# Minibinder variants against glutathione peroxidase

The target is glutathione peroxidase.

Target sequence: MSLYNTQIKTIKGDTTTLGAYQGKVLLIVNVASKCGLTPQYAELEALYKAQAANGLEILGFPCNQFLGQEPGSEDEIQQFCSLTYDVTFPLFSKLEVNGAGRHPLYQQLIAAQPLATANPGGQLKEKLGAKDLLPANDSDIMWNFEKFLVGKNGEVIARFAPDVSVTSELFQAALSKALA

Starting binder: NDKELEKEVDKFFIEVWNEILDIEDKEEALEYLDEAEEELKELQKRGDSKDIDYAFEYLDKLRKMLRR

Predicted complex (target, then binder):
Amino acid sequence: MSLYNTQIKTIKGDTTTLGAYQGKVLLIVNVASKCGLTPQYAELEALYKAQAANGLEILGFPCNQFLGQEPGSEDEIQQFCSLTYDVTFPLFSKLEVNGAGRHPLYQQLIAAQPLATANPGGQLKEKLGAKDLLPANDSDIMWNFEKFLVGKNGEVIARFAPDVSVTSELFQAALSKALA
Amino acid sequence: NDKELEKEVDKFFIEVWNEILDIEDKEEALEYLDEAEEELKELQKRGDSKDIDYAFEYLDKLRKMLRR
């Protein structure tokens, strides 16, 4: 089934499909407001401002599955993202990325890219493991701010661990290739 | 003021998580959380915030995680 037929709900509660963004390179990120990685919102917004005119769309999906680090309502999340980080890319209603309630979007993304590209020299996976916080399966979303890159034709072309910054050479190389 | 308080609470979430990830000893981590809770009570004296309520709930989640 095409990724573009997958139903999603905007953070304001409107039902749409991923097909609303057909033809663009999509950066799909599960996000949270109360996470040590939440400052990545600033990098994501800067990237969006720099690349939206070149066909990049960033889609943020709030998720509360990682130690409850997204406890707020959709209204509170919108206010936080707008007021604290000036987020202008689309946000969606909270969804689950792991477990039995995994949203169909994440079922498709994970099936297409079962393993994330690791951050070279990154410590997040090790630190989560030391606290017994890693998910049960290697294919599960590891933490907040894991990233999927979708090409202009709807192909899921890359997946990056949460601690891979969008400013990194690793990520930028993949993005440049997708936008070309 | 309310904006300054909210910024301090945002920083609290980031600092507590980063510190807990780096503390290897469970009893030291639990002691750190007790200290963090006292800091949160001081922030609470400055004004009402839903994020402060979420922060207290978060500390409880971290304690449960450490005591597993």
């Amino acid at each position: 089934m095409s990724l573009y037929n997958t139903q999603i709900k905007t953070i304001k509660g409107d039902t749409t499909t991923l097909g609303a963004y057909q033809g663009k390179v999509l950066l799909i990120v599960n996000v949270a407001s109360k996470c040590g990685l939440t400052p990545q919102y600033a990098e994501l917004e800067a990237l969006y401002k720099a690349q939206a005119a070149n066909g990049l769309e960033i889609l943020g999906f709030p998720c509360n599955q990682f130690l409850g680090q997204e406890p707020g309502s959709e209204d509170e999340i919108q206010q936080f993202c707008s007021l604290t980080y000036d987020v202008t890319f689309p946000l969606f209603s909270k969804l689950e990325v792991n477990g039995a309630g995994r949203h169909p979007l994440y079922q498709q993304l994970i099936a297409a890219q079962p393993l994330a590209t690791a951050n070279p020299g990154g410590q997040l996976k090790e630190k989560l493991g030391a606290k017994d916080l890693l998910p049960a399966n290697d294919s599960d979303i590891m933490w907040n701010f894991e990233k999927f890159l979708v090409g202009k034709n709807g192909e899921v072309i890359a997946r990056f661990a949460p601690d891979v910054s969008v400013t990194s050479e690793l990520f930028q190389a993949a993005l440049s290739k997708a936008l070309a | 003021n309310d904006k300054e308080l909210e910024k301090e609470v945002d920083k609290f979430f980031i600092e507590v998580w980063n510190e807990i990830l780096d503390i290897e000893d469970k009893e030291e981590a639990l002691e750190y959380l007790d200290e963090a809770e006292e800091e949160l009570k001081e922030l609470q004296k400055r004004g009402d915030s839903k994020d402060i309520d979420y922060a207290f709930e978060y500390l409880d989640k971290l304690r449960k995680m450490l005591r597993r």

All structures and changes in binding described here are computational predictions, and none has been confirmed by measurement.

## 1. Variant I20L, I23K, K50G

This variant ranks far worse than the starting binder, which remains the working design. On helix 3, binder K50 lies against target E76 and forms a salt bridge with it, which glycine cannot do. On helix 1, L20 loses the backbone hydrogen bond that I20 makes to target K131, while loop position 23 keeps its own as lysine. Either loss could contribute to the drop.

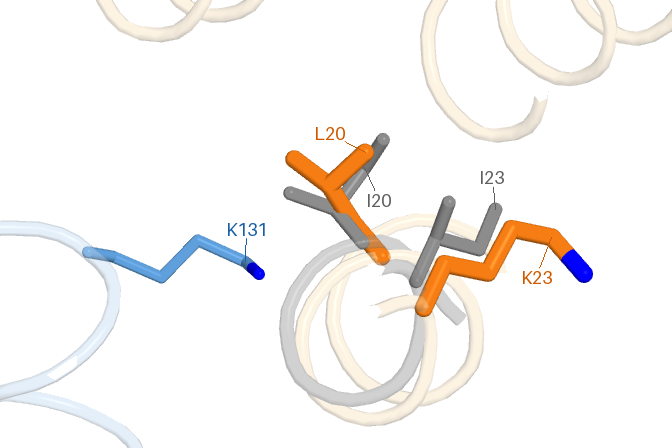
Binder substitutions I23K and I20L beside target K131, with old side chains in gray, new ones in orange and target residues in blue. Each close-up shows one of several predicted models, with close polar atoms joined by dashes; some don't hold up in repeat predictions, and the text doesn't count them.

## 2. Variant F13A, E24P, Y54F

The predicted effect is strongly negative. Alanine removes the helix 1 ring that rests on target K34. On helix 3, F54 still covers target P71 and G72 but lacks the hydroxyl that bonds to target E76. Loop position 24 only grazes target K131 in either form, and elsewhere binder R68 loses its salt bridge to target D132.

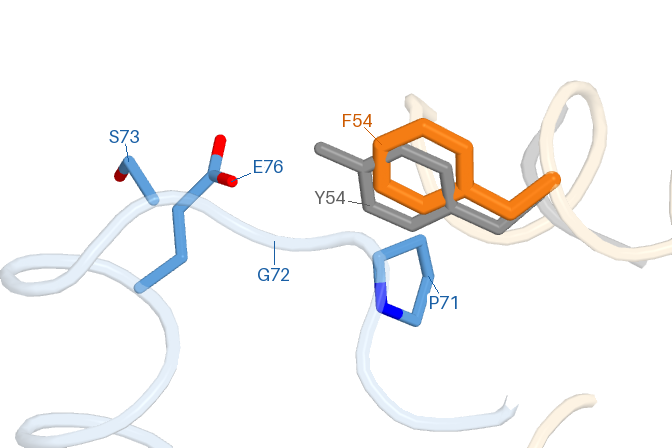
Binder substitution Y54F with target P71, G72, S73 and E76.

## 3. Variant W17F, D22W, K61W

Together these substitutions are predicted to be very damaging. In the working design, W17 on helix 1 sits among target L67, L128, L133 and W143, binder D22 pairs with target K127, and K61 on helix 3 touches target G68. The variant cannot be placed reliably on the target, so its contacts offer no explanation.

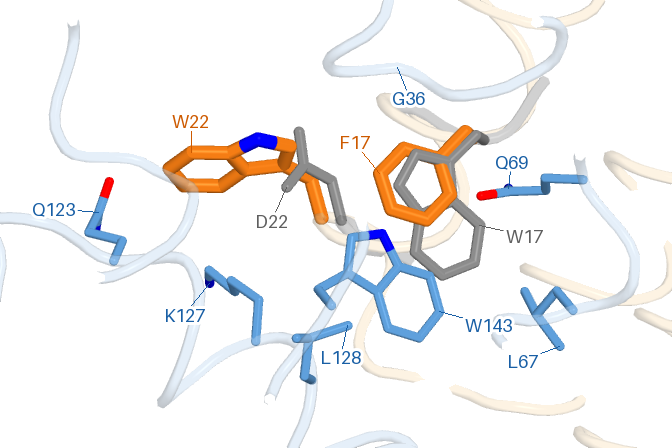
Binder substitutions W17F and D22W with target residues including L67, K127, L128 and W143.

## 4. Variant D10S, L21F, Y58F

The variant is inferior by the score. On helix 1, F21 extends the leucine's contact with target K127 to L128, K131 and L133. Binder W17 meanwhile leaves target L67, L128 and L133 and picks up L124, so the rings may be competing for one surface. On helix 3, F58 stays against target Q69 but cannot hydrogen bond to it. Binder position 10 remains at the fringe of the interface.

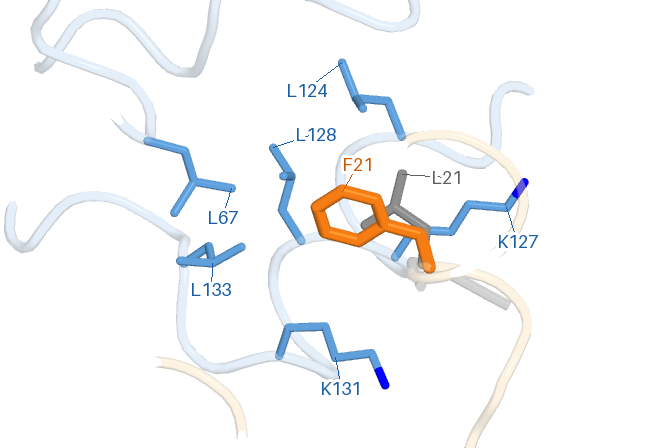
Binder substitution L21F with target L67, L124, K127, L128, K131 and L133.

## 5. Variant I14E, E24T, D51P

This combination is predicted to be very harmful. Proline removes the salt bridge from binder D51 to target K34 and may also distort helix 3. On helix 1, E14 keeps the isoleucine's contact with target P39 and adds G36, but a charge beside a nonpolar proline ring may be costly. Binder T24, like the glutamate before it, hardly reaches target K131.

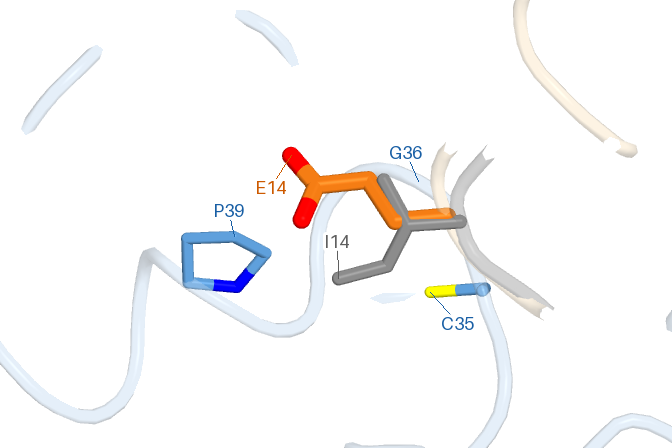
Binder substitution I14E with target C35, G36 and P39.

## 6. Variant F13Y, E24D, Y54F

These conservative substitutions rank far worse than the working design. Binder Y13 still rests on target K34, and binder D24 stays marginal. The evident loss is the hydrogen bond from binder Y54 to target E76, as in variant 2. That points to the tyrosine hydroxyl, although neither variant isolates it.

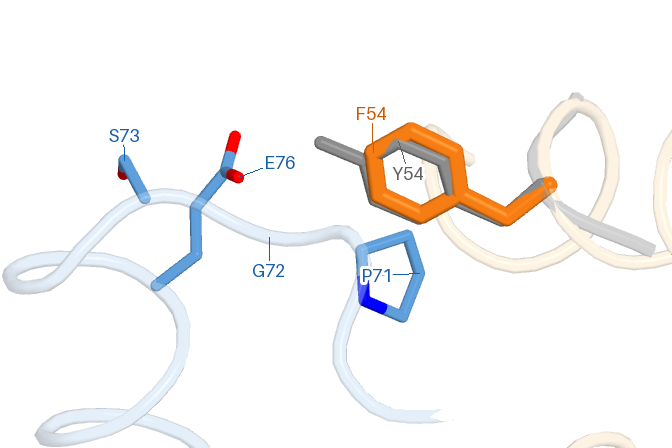
Binder substitution Y54F beside target P71, G72, S73 and E76.

## 7. Variant D2N, E6D, D48E

The changes are predicted to be harmless, ranking about level with the working design, and are not carried forward. Binder positions 2 and 6 on helix 1 and 48 in a loop make no lasting contact with the target before or after, which probably explains their tolerance of mild substitutions.

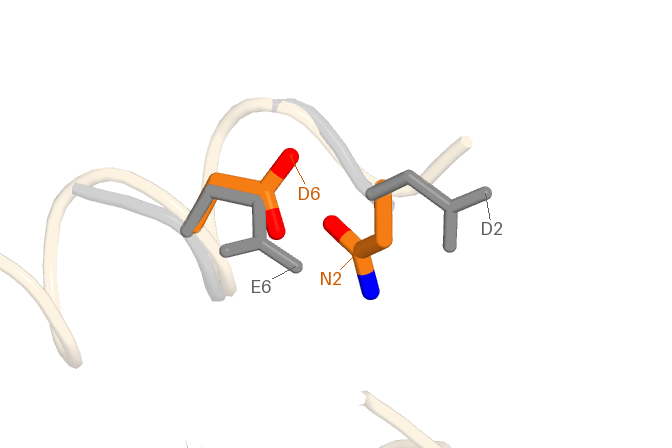
Binder substitutions D2N and E6D, with no target residue near enough to draw.

## 8. Variant D10S, L62R, R68H

By the score, this variant is much inferior. At the binder's C terminus, R68 hydrogen bonds to the backbone of target K131 and D132 and lies against D132 in a salt bridge. The shorter, mostly neutral histidine keeps none of this. On helix 3, R62 settles against target L67, and Y58 leaves target Q69 for L67. Binder D51 gains packing on target K34, while binder S10 remains peripheral. The lost polar contacts plausibly outweigh the added packing.

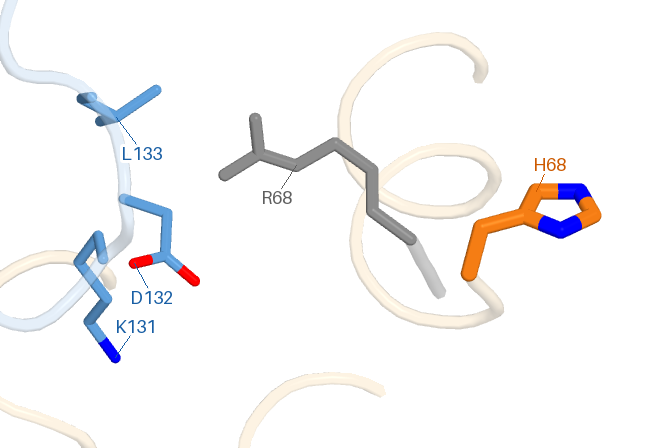
Binder substitution R68H with target K131, D132 and L133.

## 9. Variant D10P, I14T, Y54H

A large negative effect is predicted. Binder P10 gains contact with target F80, but a proline inside helix 1 is likely to strain the backbone. Binder position 14 shifts from target P39 to G36. Binder H54 holds on to target P71 while losing G72 and the hydrogen bond to E76, so histidine appears to be an incomplete stand-in for tyrosine.

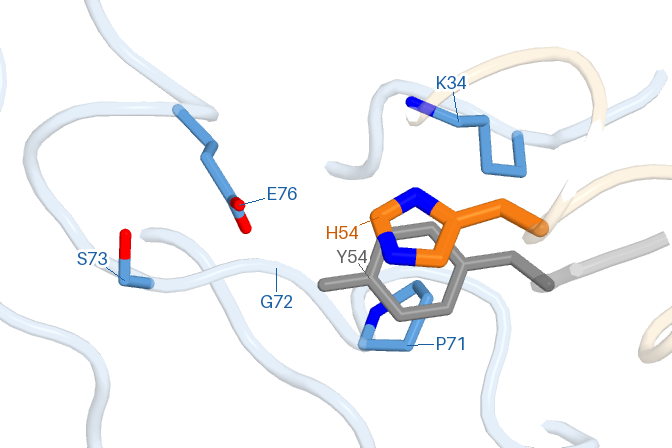
Binder substitution Y54H with target K34, P71, G72, S73 and E76.

## 10. Variant W17Y, D22N, K50G

This set ranks far worse. It removes the charges that binder D22 and K50 use to pair with target K127 and E76, and shrinks the ring facing target W143 and the nearby leucines. No dependable binding arrangement emerges, so the new contacts and each substitution's share of the drop are unknown.

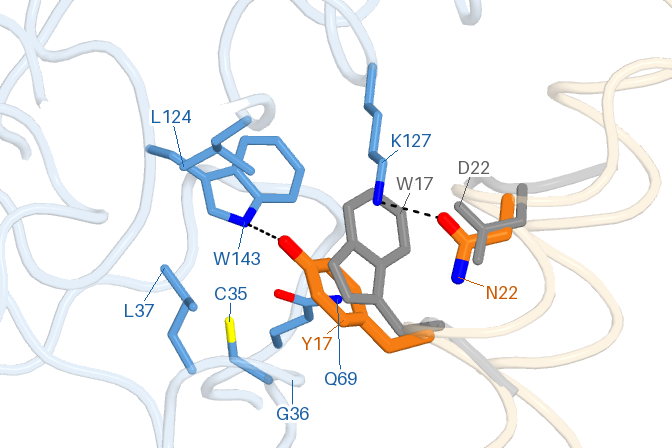
Binder substitutions W17Y and D22N with target residues including G36, Q69, K127 and W143.

## 11. Variant D51G, K61H, R68Q

The substitutions are predicted to be highly damaging. Binder G51 and Q68 both lose touch with the target, giving up the salt bridges to target K34 and D132 along with the arginine's hydrogen bonds. Glycine may also loosen helix 3. Binder H61 trades contact with target G68 for a hydrogen bond to the backbone of target L67, which apparently does not compensate.

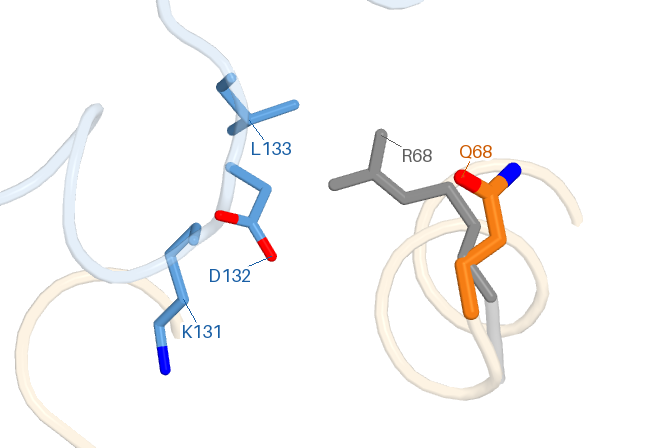
Binder substitution R68Q with target K131, D132 and L133.

## 12. Variant L21P, E24K, R68S

The result is far inferior by the score. Proline replaces the helix 1 leucine that leans on target K127, lysine brings a like charge near target K131, and serine lacks the charge that pairs with target D132. These are only possible causes, since the variant's placement on the target is uncertain.

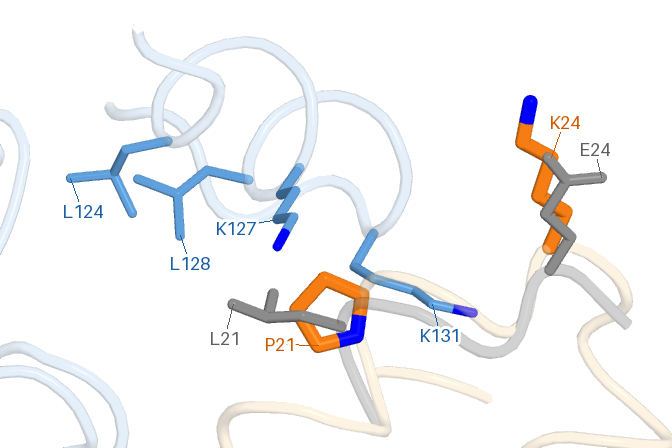
Binder substitutions L21P and E24K with target L124, K127, L128 and K131.

## 13. Variant W17I, I23D, D51W

This variant is predicted to be severely harmful. Binder I17 retains target W143 but no longer reaches the leucines around it. Binder W51 exchanges the salt bridge for packing against target K34, G72 and E76, and binder D23 preserves the backbone bond to target K131.

Elsewhere, binder L21 and L62 pick up target L128 and L67, respectively, and binder K26 pairs with target D132. However, binder I14 leaves target P39, and binder R68 loses part of its hold on target K131 and D132. New contacts alone do not ensure a better ranking.

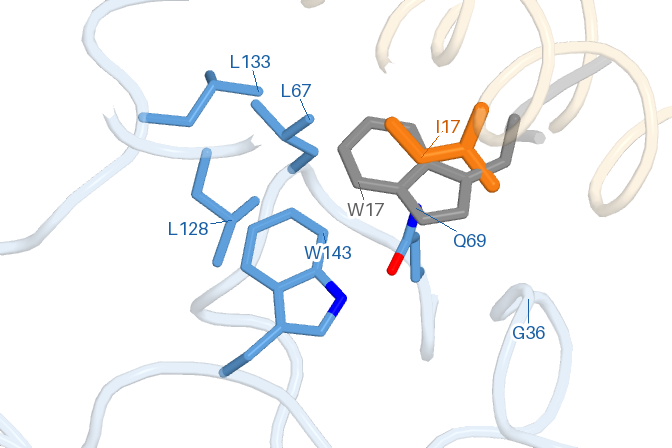
Binder substitution W17I with target G36, L67, Q69, L128, L133 and W143.

## 14. Variant W17D, D51N, Y58E

This variant ranks better and replaces the starting binder as the working design. Binder position 17 gives up target L67, L128, L133 and W143. The aspartate instead tucks against target C35 and G36, hydrogen bonding to the G36 backbone and to target Q69. A short hydrogen bond acceptor seems to suit these loops.

On helix 3, N51 turns the salt bridge with target K34 into a hydrogen bond, and E58 keeps a hydrogen bond to target Q69 without the ring's packing. Binder N18, L21 and L66 gain contact with target G36, L128 and K131, respectively. The improvement belongs to the substitutions as a group.

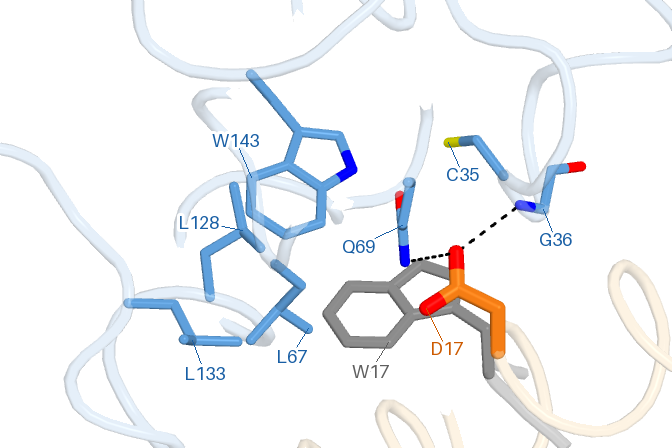
Binder substitution W17D with target C35, G36, L67, Q69, L128, L133 and W143.

## 15. Variant F12W, K26R, K61I

Added to the new working design, these substitutions are predicted to be advantageous, and all are carried forward. From helix 2, R26 forms a salt bridge with target D132, where the lysine has no stable contact. Binder K61, which by now hydrogen bonds to the backbone of target G68, gives way to an isoleucine lying against the nonpolar target L67. Binder position 12 stays off the interface.

The new salt bridge and hydrophobic contact may account for the gain. It comes even though binder E58 loses its bond to target Q69 and binder R68 its packing on target D132.

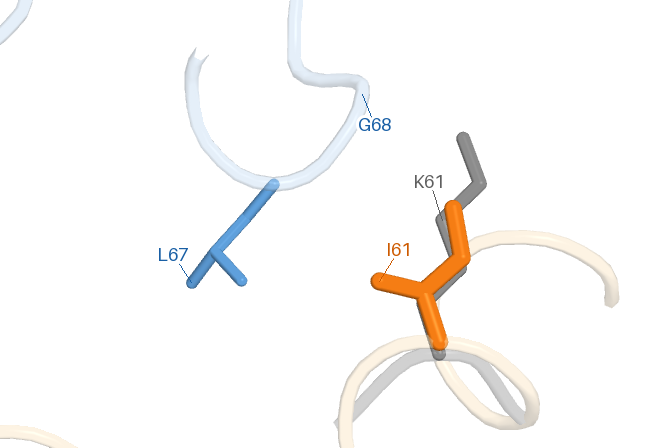
Binder substitution K61I with target L67 and G68.

## 16. Variant D17K, I20K, N51H

The predicted effect is sharply negative, and the working design is unchanged. Lysine cannot accept hydrogen bonds as binder D17 can near target G36 and Q69. Binder I20 and N51, which bond to target K131 and K34, are replaced too. The added positive charge may be repelled by those target lysines, but there is no trustworthy model of this complex to check that against.

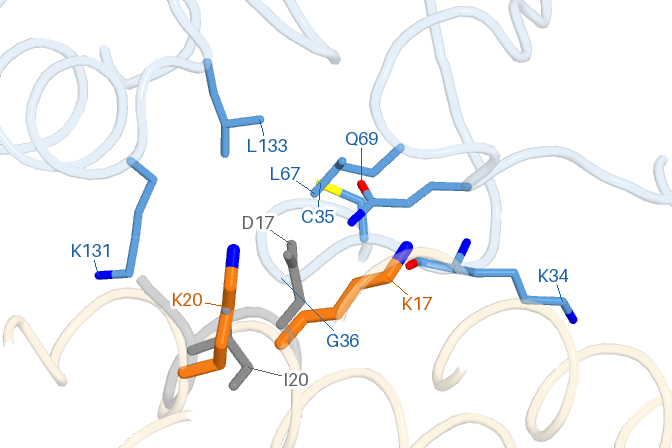
Binder substitutions D17K and I20K, laid onto the working design's pose, with target residues including K34, G36, Q69 and K131.

## What the predictions favor

The best design overall is variant 15, which carries F12W, W17D, K26R, D51N, Y58E and K61I. It ranks better than the start, and its interface is modelled with confidence.

Final binder: NDKELEKEVDKWFIEVDNEILDIEDREEALEYLDEAEEELKELQKRGDSKNIDYAFEELDILRKMLRR

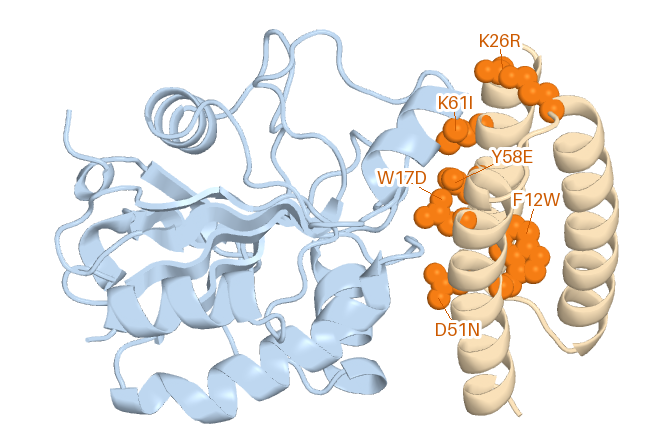
The whole final complex, with the target in pale blue, the binder in pale orange and side chains that differ from the start as orange spheres.

Because every variant changes several residues, preferences at single positions are inferences. On binder helix 1, the predictions favor a short acceptor, D17, facing target C35, G36 and Q69. Nonpolar side chains flank it: F13 on target K34, I14 on target P39, and L21 on target K127 and L128. Binder D10 rests on target F80, and binder I20 and I23 hold target K131 through backbone hydrogen bonds.

Charged target residues are best given complementary partners: binder D22 for target K127, binder R26 for target D132, and binder K50 for target E76. On helix 3, the predictions also favor a small polar residue at 51 that bonds to target K34, and a tyrosine at 54 that covers target P71 and G72 while bonding to E76. Hydrophobic I61, M65 and L66 on the binder cover target L67, K131 and L133. Binder positions 58 and 68 are less clear, since neither is among the final design's steady contacts, although every variant replacing R68 ranks far worse.

The predictions argue against proline or glycine at helical interface positions, removing the binder's Y54 hydroxyl, dropping a salt bridge without a polar replacement, and placing lysines at binder positions 17 and 20.